# Shaping an antibody against a Nocardioides SCP domain

An arginine on a loop beside a largely helical surface marks this site on an SCP domain-containing protein from unclassified Nocardioides. All structures and binding effects described here are computed, not measured.

Target: MFNNVLESAAVLLTNTKRALAGCRPLRINTDLRQAARNHSRRMAQAGVMSHQLPGEMRLGRRITASGYTGWTRVAENIAAGFNTAPRVMSAWWASYSHHRNIADCSLREIGIGVVWTGRRMYWTQDFGRR

Starting antibody Fv: VH: QVQLVQSGAEVKKPGASVKVSCKASGYTFTGLTVHWVRQAPGQRLEWMGWINPNDGYTKYSQKFQGRVTITRDTSASTAYMELSSLRSEDTAVYYCAGRRYDPKGGELKDYWGQGTLVTVSS VL: DIQMTQSPSTLSASVGDRVTITCRASQSVFNILAWYQQKPGKAPKLLIYDTSKLQSGVPSRFSGSGSGTEFTLTISSLQPDDFATYYCQQILPFSITFGQGTKVEIK

Predicted complex (target, then binder):
């Protein structure tokens, strides 16, 4: 279902790319991780990649509802079909919009959620600044 | 074309401090991460620390923590590395290196200064 | 810190030879591994980053491979310009370490 090892590896690789881009490392935040895990679960259940599934709150409200309050900036990357942290990181890094979120030096905190369906892996990478 | 130009060679006595400068041109200074790396004669490259010139955030190698200070002056497009309590084993060439990724997921670029020889002898 | 061990320390080769240099990490660095070339009196030059990505301007005879803890730099046909010392480098997690170097000398 969820995979702590893959989530932790993806955080580590995110911070490695940020260091190479000149940004501070992000701190893991458990509320952001819960928001990311909930979103990955919902994408996995629907079989659809989207930042907002039917009946789901928009990103900012989802993040607040998970307990990450008082934020001034949030961002999200999603992916599906990558079985390892290096592969998803390479895909996000090669994509301008996803790369931009990772290399946004104003961000301070991160949570990653990964869900395996037995067939396909869904990833959510949530960022915040308070 | 990015260039990093370092200050000239220095001779120091044990116990002194040295401050090496690294001036960037041909690129926006705040868009680079500046690293300091040294190499003693015949030895491996040894990372000392880095600075984000935009906000001044630093990270130091555990080996040099407490003796190294890395700073910048953004108006002069210059980073500095100061090493205190010098010993003879600190004799080395000290390099600054600027790094950036293309924000569109592009190529890693790195740029190196010419090196600064610091000799520590009594 | 993550220890990076290169082998061999010194390698003698002739122009046209295939050269292979190995780098081993004390723990996984995933694919975040770079290779540098350094000539006497000069600063290091980046050849390869992220294990296998060639820096622009680097000849295609250079290649990199590996993952996790073991990585290889290969020069498919050694040229006169390639006699130098080669270093591997990792940067996880903001703890940058270099290998001890491999000197490639003319036979």
């Amino acid at each position: 279902m969820f995979n702590n090892v893959l989530e932790s590896a993806a955080v580590l690789l995110t911070n490695t790319k940020r260091a190479l881009a000149g940004c501070r490392p992000l701190r893991i935040n458990t509320d952001l991780r819960q928001a990311a895990r909930n979103h990955s679960r919902r994408m996995a259940q629907a079989g659809v990649m989207s930042h907002q599934l039917p009946g789901e709150m928009r990103l900012g409200r989802r993040i607040t509802a998970s307990g990450y309050t008082g934020w001034t900036r949030v961002a999200e990357n999603i992916a599906a079909g990558f079985n390892t942290a290096p592969r998803v990181m390479s895909a996000w890094w090669a994509s301008y919009s996803h790369h931009r979120n990772i290399a946004d030096c104003s961000l301070r905190e991160i949570g990653i959620g990964v869900v395996w369906t037995g067939r396909r892996m869904y990833w959510t990478q949530d960022f915040g600044r308070r | 074309q990015v260039q990093l130009v370092q200050s000239g060679a220095e001779v120091k006595k044990p116990g002194a401090s040295v401050k090496v400068s690294c001036k960037a041109s041909g690129y926006t200074f705040t868009g680079l991460t500046v690293h300091w790396v040294r190499q003693a004669p015949g030895q491996r490259l040894e990372w000392m620390g880095w600075i984000n010139p935009n906000d001044g955030y630093t990270k130091y190698s555990q080996k040099f923590q407490g003796r190294v200070t890395i700073t910048r002056d953004t108006s002069a497009s210059t980073a500095y590395m100061e090493l205190s309590s010098l010993r003879s084993e600190d004799t080395a060439v000290y390099y600054c290196a600027g790094r950036r990724y293309d924000p569109k997921g592009g190529e890693l670029k790195d740029y190196w200064g010419q090196g600064t020889l610091v000799t520590v002898s009594s | 810190d993550i220890q990076m061990t290169q082998s061999p320390s010194t390698l003698s080769a002739s122009v046209g030879d295939r050269v292979t240099i190995t780098c081993r990490a004390s723990q996984s660095v995933f694919n975040i591994l770079a290779w540098y070339q350094q000539k006497p009196g000069k600063a290091p030059k980046l050849l390869i980053y992220d294990t296998s990505k060639l820096q622009s301007g680097v000849p295609s005879r250079f290649s990199g491979s590996g993952s996790g803890t073991e990585f290889t730099l290969t020069i498919s046909s050694l040229q006169p310009d390639d006699f130098a010392t080669y270093y591997c480098q990792q940067i996880l997690p903001f703890s940058i370490t270099f290998g001890q170097g491999t000197k490639v000398e003319i036979k």

Numbering is sequential along each chain. Antibody residues are labelled heavy or light; unlabelled residues are the target's. Each variant is built on and compared with the current lead, initially the starting antibody.

## Variant 1

What follows from heavy p.Gly105Arg (CDR-H3) with light p.Phe30Leu (CDR-L1) and p.Phe94Ala (CDR-L3)?

Result: The combination is predicted to be neutral and is not kept. Light Leu30 retains only Leu13 from a patch including Ala9, Leu12 and Pro86, while light Ala94 and heavy Arg105 make no lasting contact. The pose shifts, and a new hydrogen bond from heavy Tyr101 to His99 may compensate.

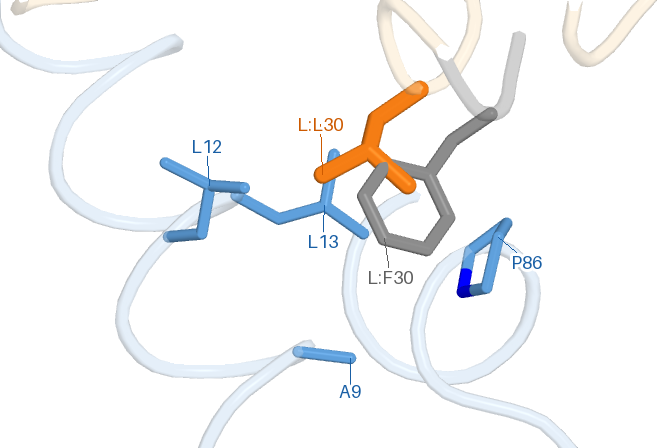
Light p.Phe30Leu beside Ala9, Leu12, Leu13 and Pro86, with the old side chain gray, the new orange and target residues blue. Throughout, dashed lines are the polar contacts of just the one model drawn; some don't hold up in repeat predictions, and the text doesn't count them.

## Variant 2

How do heavy p.Tyr57Thr (CDR-H2) and p.Asp102Met (CDR-H3) fare?

Result: The modelled interface deteriorates. Heavy Tyr57 lies against Arg24 and Pro25, whereas threonine, probably too short, only grazes Arg24. Heavy position 102 brushes His99 either way.

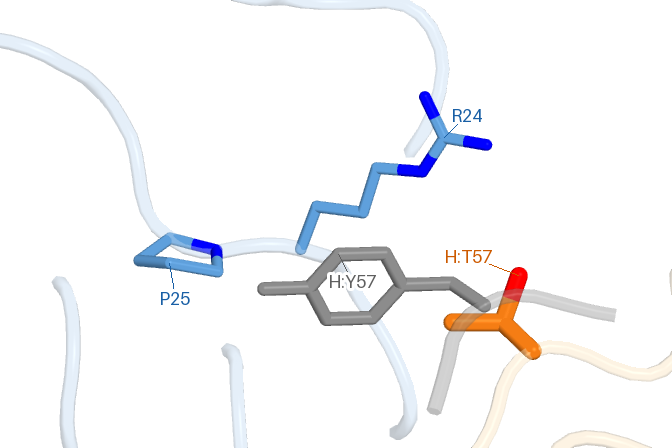
Heavy p.Tyr57Thr beside Arg24 and Pro25.

## Variant 3

What about heavy p.Tyr57Phe and p.Lys104Arg (CDR-H3) with light p.Gly93 replacing proline (p.Pro93Gly, CDR-L3)?

Result: The set is predicted to be beneficial and becomes the current lead. Heavy Phe57 preserves the ring packing, while heavy Arg104 finds no stable partner. Light Gly93 gains a backbone hydrogen bond to Thr16, plausibly because removing proline frees the backbone.

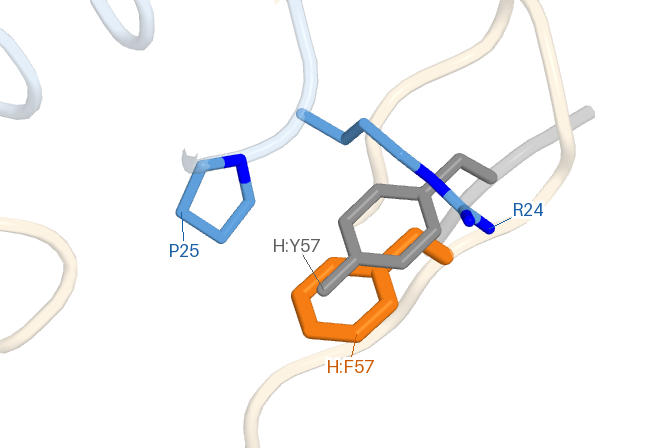
Heavy p.Tyr57Phe beside Arg24 and Pro25.

## Variant 4

What do heavy p.Asp102Asn, p.Pro103Val and p.Gly106Met do in CDR-H3?

Result: They are predicted to be harmless, and the lead stands. Heavy Asn102 stays disengaged, Val103 of that chain skims Tyr96 and His99, and heavy Met106 just reaches Ala94.

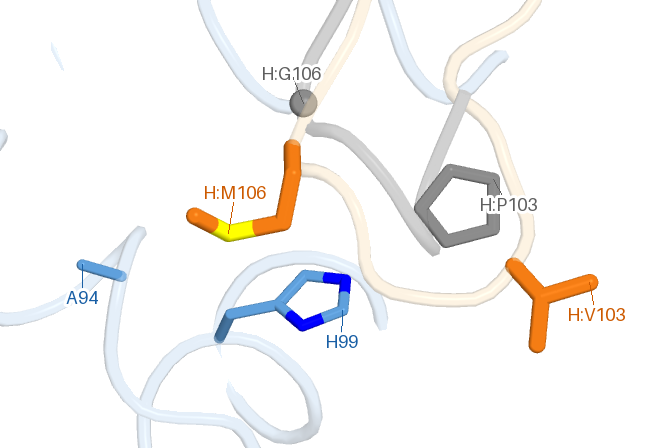
Heavy p.Pro103Val and p.Gly106Met near Ala94 and His99.

## Variant 5

What if heavy p.Pro103Val and p.Gly106Met accompany light p.Ile96Phe (CDR-L3)?

Result: The modelled interface improves, and all three join the lead. Heavy Val103 now rests on His99 and heavy Met106 on Ala94, adding nonpolar packing. Light Phe96 has no steady contact, so the difference from variant 4 may arise indirectly from this ring or from retaining heavy Asp102.

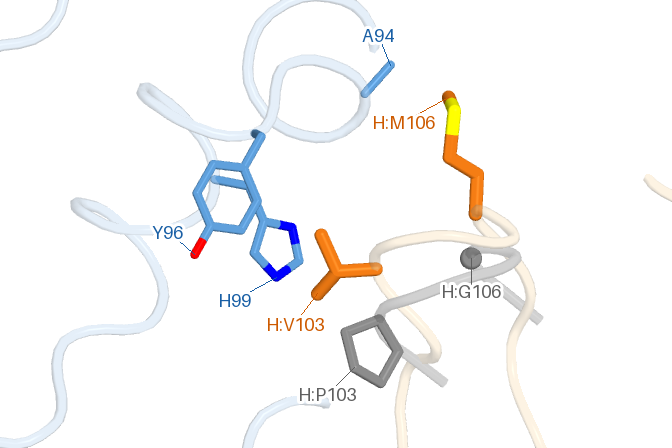
Heavy p.Pro103Val and p.Gly106Met near Ala94, Tyr96 and His99.

## Variant 6

How do heavy p.Val103Asn and light p.Phe94Ser compare?

Result: The pair is predicted to be harmful. Polar heavy Asn103 leaves His99. Light Phe94 spans Asn15, Ala19, Arg24 and Pro25, but serine merely grazes Ala19 and Pro25. Packing on Gly22 also recedes, so the cause is not isolated.

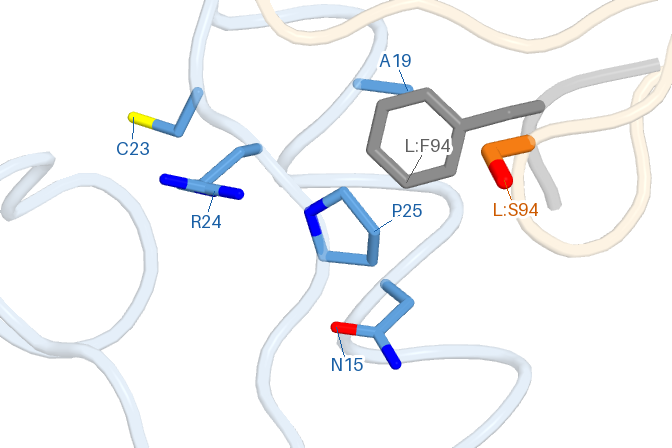
Light p.Phe94Ser near Asn15, Ala19, Arg24 and Pro25.

## Variant 7

What comes of heavy p.Asp55Pro (CDR-H2) and p.Met106Phe?

Result: The modelled interface deteriorates. Heavy Phe106 adds Tyr96 to its Ala94 contact, but uncharged heavy Pro55 cannot maintain the salt bridge to Arg24, probably the greater loss.

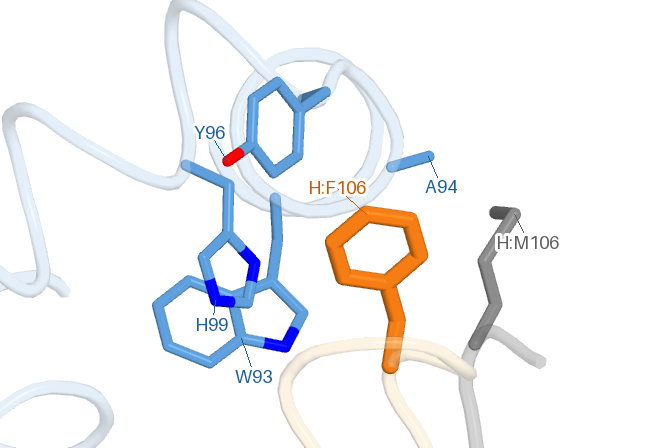
Heavy p.Met106Phe near Ala94, Tyr96 and His99.

## Variant 8

What happens with heavy p.Val103Ile and light p.Ile32Leu (CDR-L1) and p.Leu92Gly (CDR-L3)?

Result: They are predicted to be strongly deleterious. Heavy Ile103 adds Tyr96, but light Leu32 trades Leu13 for Lys17, and light Gly92 gives up Leu12. Light Gly93 also loses its bond to Thr16, suggesting a loosened hold on this helix.

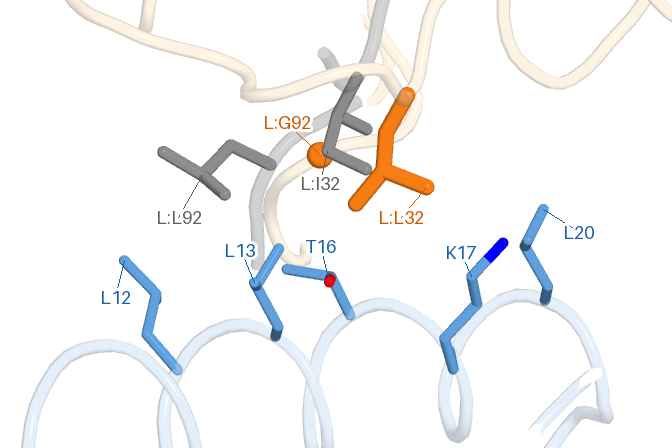
Light p.Ile32Leu and p.Leu92Gly near Leu12, Leu13, Thr16 and Lys17.

## Variant 9

How do heavy p.Phe57Thr and light p.Ile91Leu and p.Gly93Asp (CDR-L3) perform?

Result: The set is predicted to be harmful. Light Asp93 keeps the Thr16 bond and adds Leu12, while light Leu91 remains marginal. Heavy Thr57 loses Arg24 and Pro25, again implicating the missing ring.

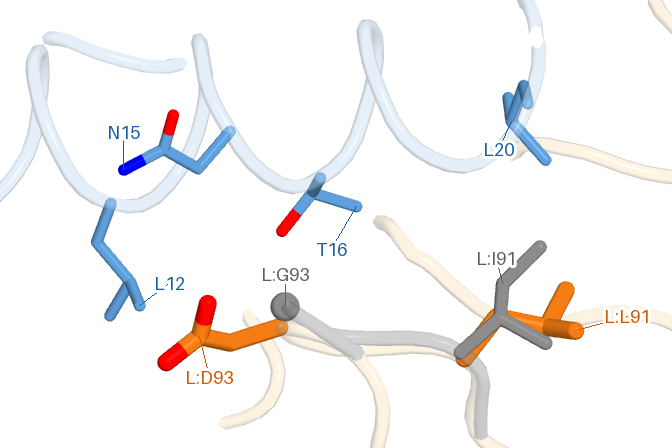
Light p.Gly93Asp and p.Ile91Leu near Leu12, Thr16 and Leu20.

## Variant 10

What is the effect of heavy p.Phe57Glu and p.Tyr101His (CDR-H3)?

Result: The modelled interface deteriorates sharply. Heavy His101 gives up His99 but hydrogen-bonds to Leu20 and Trp93. Heavy Glu57 forms no salt bridge with Arg24, and heavy Thr33 and Trp50 come away from Gly22. Charge appears to be a poor replacement for the ring at heavy 57.

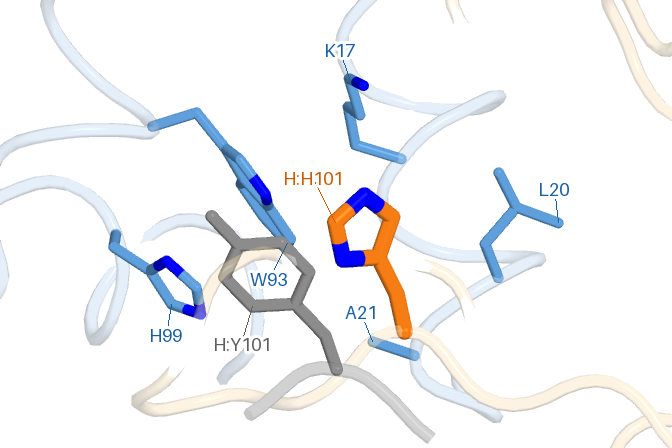
Heavy p.Tyr101His near Leu20, Trp93 and His99.

## Variant 11

What follows from heavy p.Trp50Ser (CDR-H2), p.Asp55Ser and p.Tyr101Thr?

Result: These smaller side chains are predicted to be deleterious. Heavy Ser50 loses Gly22, heavy Ser55 loses the Arg24 salt bridge, and heavy Thr101 exchanges Trp93 and His99 for Leu20. Any of these could contribute.

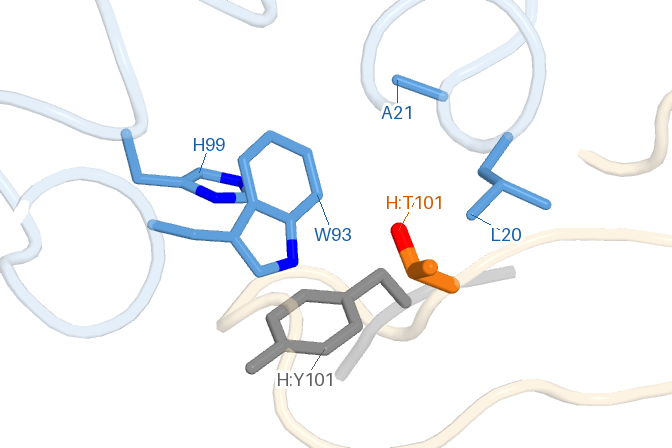
Heavy p.Tyr101Thr near Leu20, Trp93 and His99.

## Variant 12

What about heavy p.Thr33Ile (CDR-H1) and p.Tyr101Phe with light p.Phe94Leu?

Result: The modelled interface deteriorates. Heavy Ile33 keeps Gly22, and heavy Phe101 keeps Trp93 and His99, though both shed a hydroxyl. Light Leu94 retains only Pro25, and heavy Trp50 leaves Gly22. No single cause stands out.

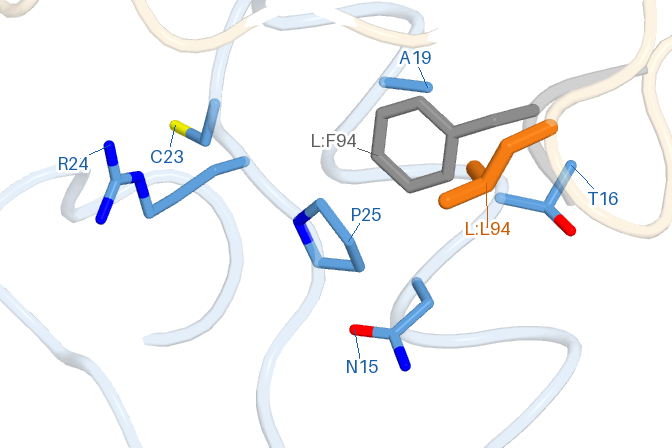
Light p.Phe94Leu near Asn15, Ala19, Arg24 and Pro25.

## Variant 13

How do light p.Phe30Ile, p.Leu92Ile and p.Phe96Trp fare?

Result: They are predicted to be very harmful. Local contacts explain little: light Ile30 covers its patch, light Ile92 keeps Leu12, and light Trp96 has no stable partner. Heavy Trp50, Tyr101 and Met106 each lose a contact, perhaps because the bulkier tryptophan disturbs how the chains meet.

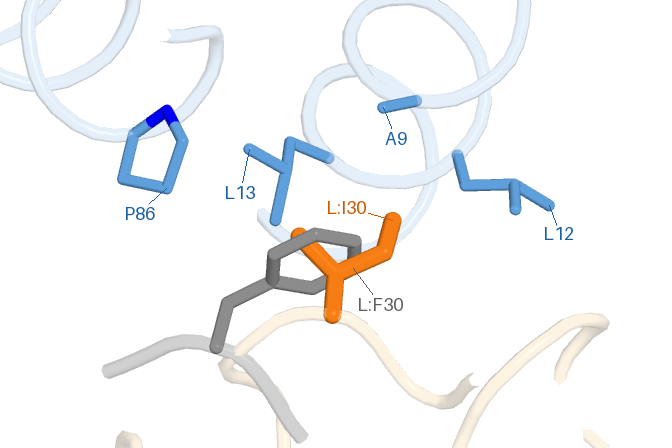
Light p.Phe30Ile beside Ala9, Leu12, Leu13 and Pro86.

## Variant 14

What do light p.Leu33Val (CDR-L1) and p.Phe94Ser do?

Result: The modelled interface improves greatly, and both enter the lead. Light Val33 makes no steady contact and light Ser94 holds only Pro25. However, heavy Asp55 gains a salt bridge to Arg108, and heavy Tyr101 packs against Ala21 and hydrogen-bonds to His99. The smaller residues may let the antibody reseat, though variant 6 shows that this serine alone guarantees nothing.

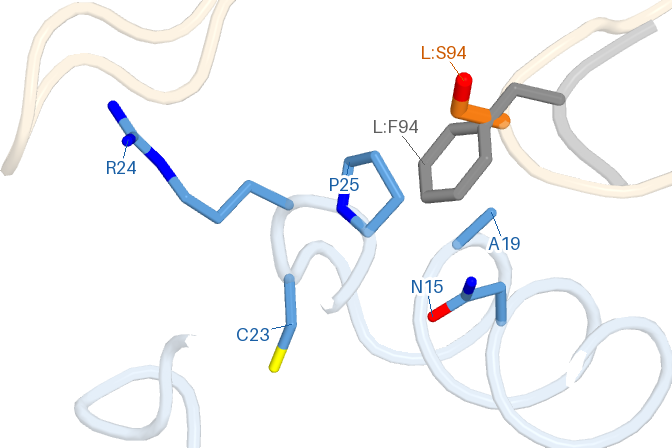
Light p.Phe94Ser near Asn15, Ala19, Arg24 and Pro25.

## Variant 15

What comes of heavy p.Pro53Ala (CDR-H2) and p.Arg100Tyr (CDR-H3)?

Result: The pair is predicted to be neutral and is not kept. Neither position steadily engages the target, before or after.

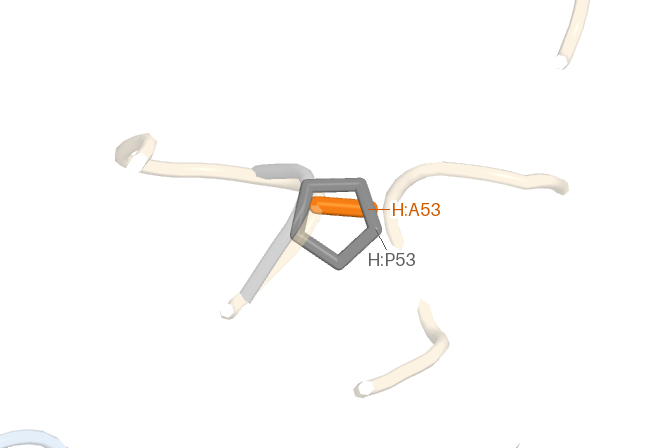
Heavy p.Pro53Ala, with no target residue close enough to draw.

## What this target wants

Variant 14, which also carries the substitutions of variants 3 and 5, is best overall, with a confidently modelled interface predicted to be far better than the starting one.

Final antibody: VH: QVQLVQSGAEVKKPGASVKVSCKASGYTFTGLTVHWVRQAPGQRLEWMGWINPNDGFTKYSQKFQGRVTITRDTSASTAYMELSSLRSEDTAVYYCAGRRYDVRGMELKDYWGQGTLVTVSS VL: DIQMTQSPSTLSASVGDRVTITCRASQSVFNIVAWYQQKPGKAPKLLIYDTSKLQSGVPSRFSGSGSGTEFTLTISSLQPDDFATYYCQQILGSSFTFGQGTKVEIK

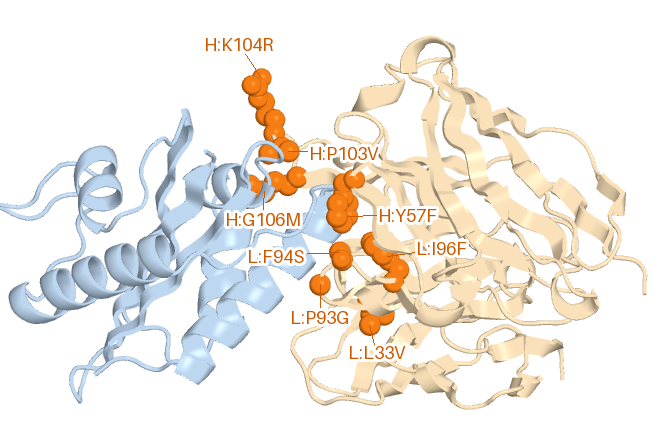
The final complex, with the target pale blue, the antibody pale orange and substituted side chains as orange spheres.

At the target's loop, the predictions favor an acid at heavy 55 for Arg24 and Arg108, and an aromatic ring at heavy 57 for Arg24 and Pro25. Heavy Thr33, Trp50 and Asn52 hold Gly22. In CDR-H3, they favor heavy Tyr101 against Trp93 and His99, with nonpolar heavy Val103 and Met106 along the neighboring helical surface.

The light chain supplies hydrophobic Phe30, Ile32, Ile91 and Leu92 for the helix bearing Leu12, Leu13 and Leu20. Light Asp50 pairs with Lys17, the light Gly93 backbone bonds to Thr16, and light Phe96 meets Ala19. Light 94 can be small, at least alongside light Val33.

The predictions discourage losing the heavy 55 charge or heavy 57 ring, replacing heavy Tyr101, stripping the light 92 side chain, or enlarging light 96 to tryptophan. Each warning is an inference from substitutions tested in combination.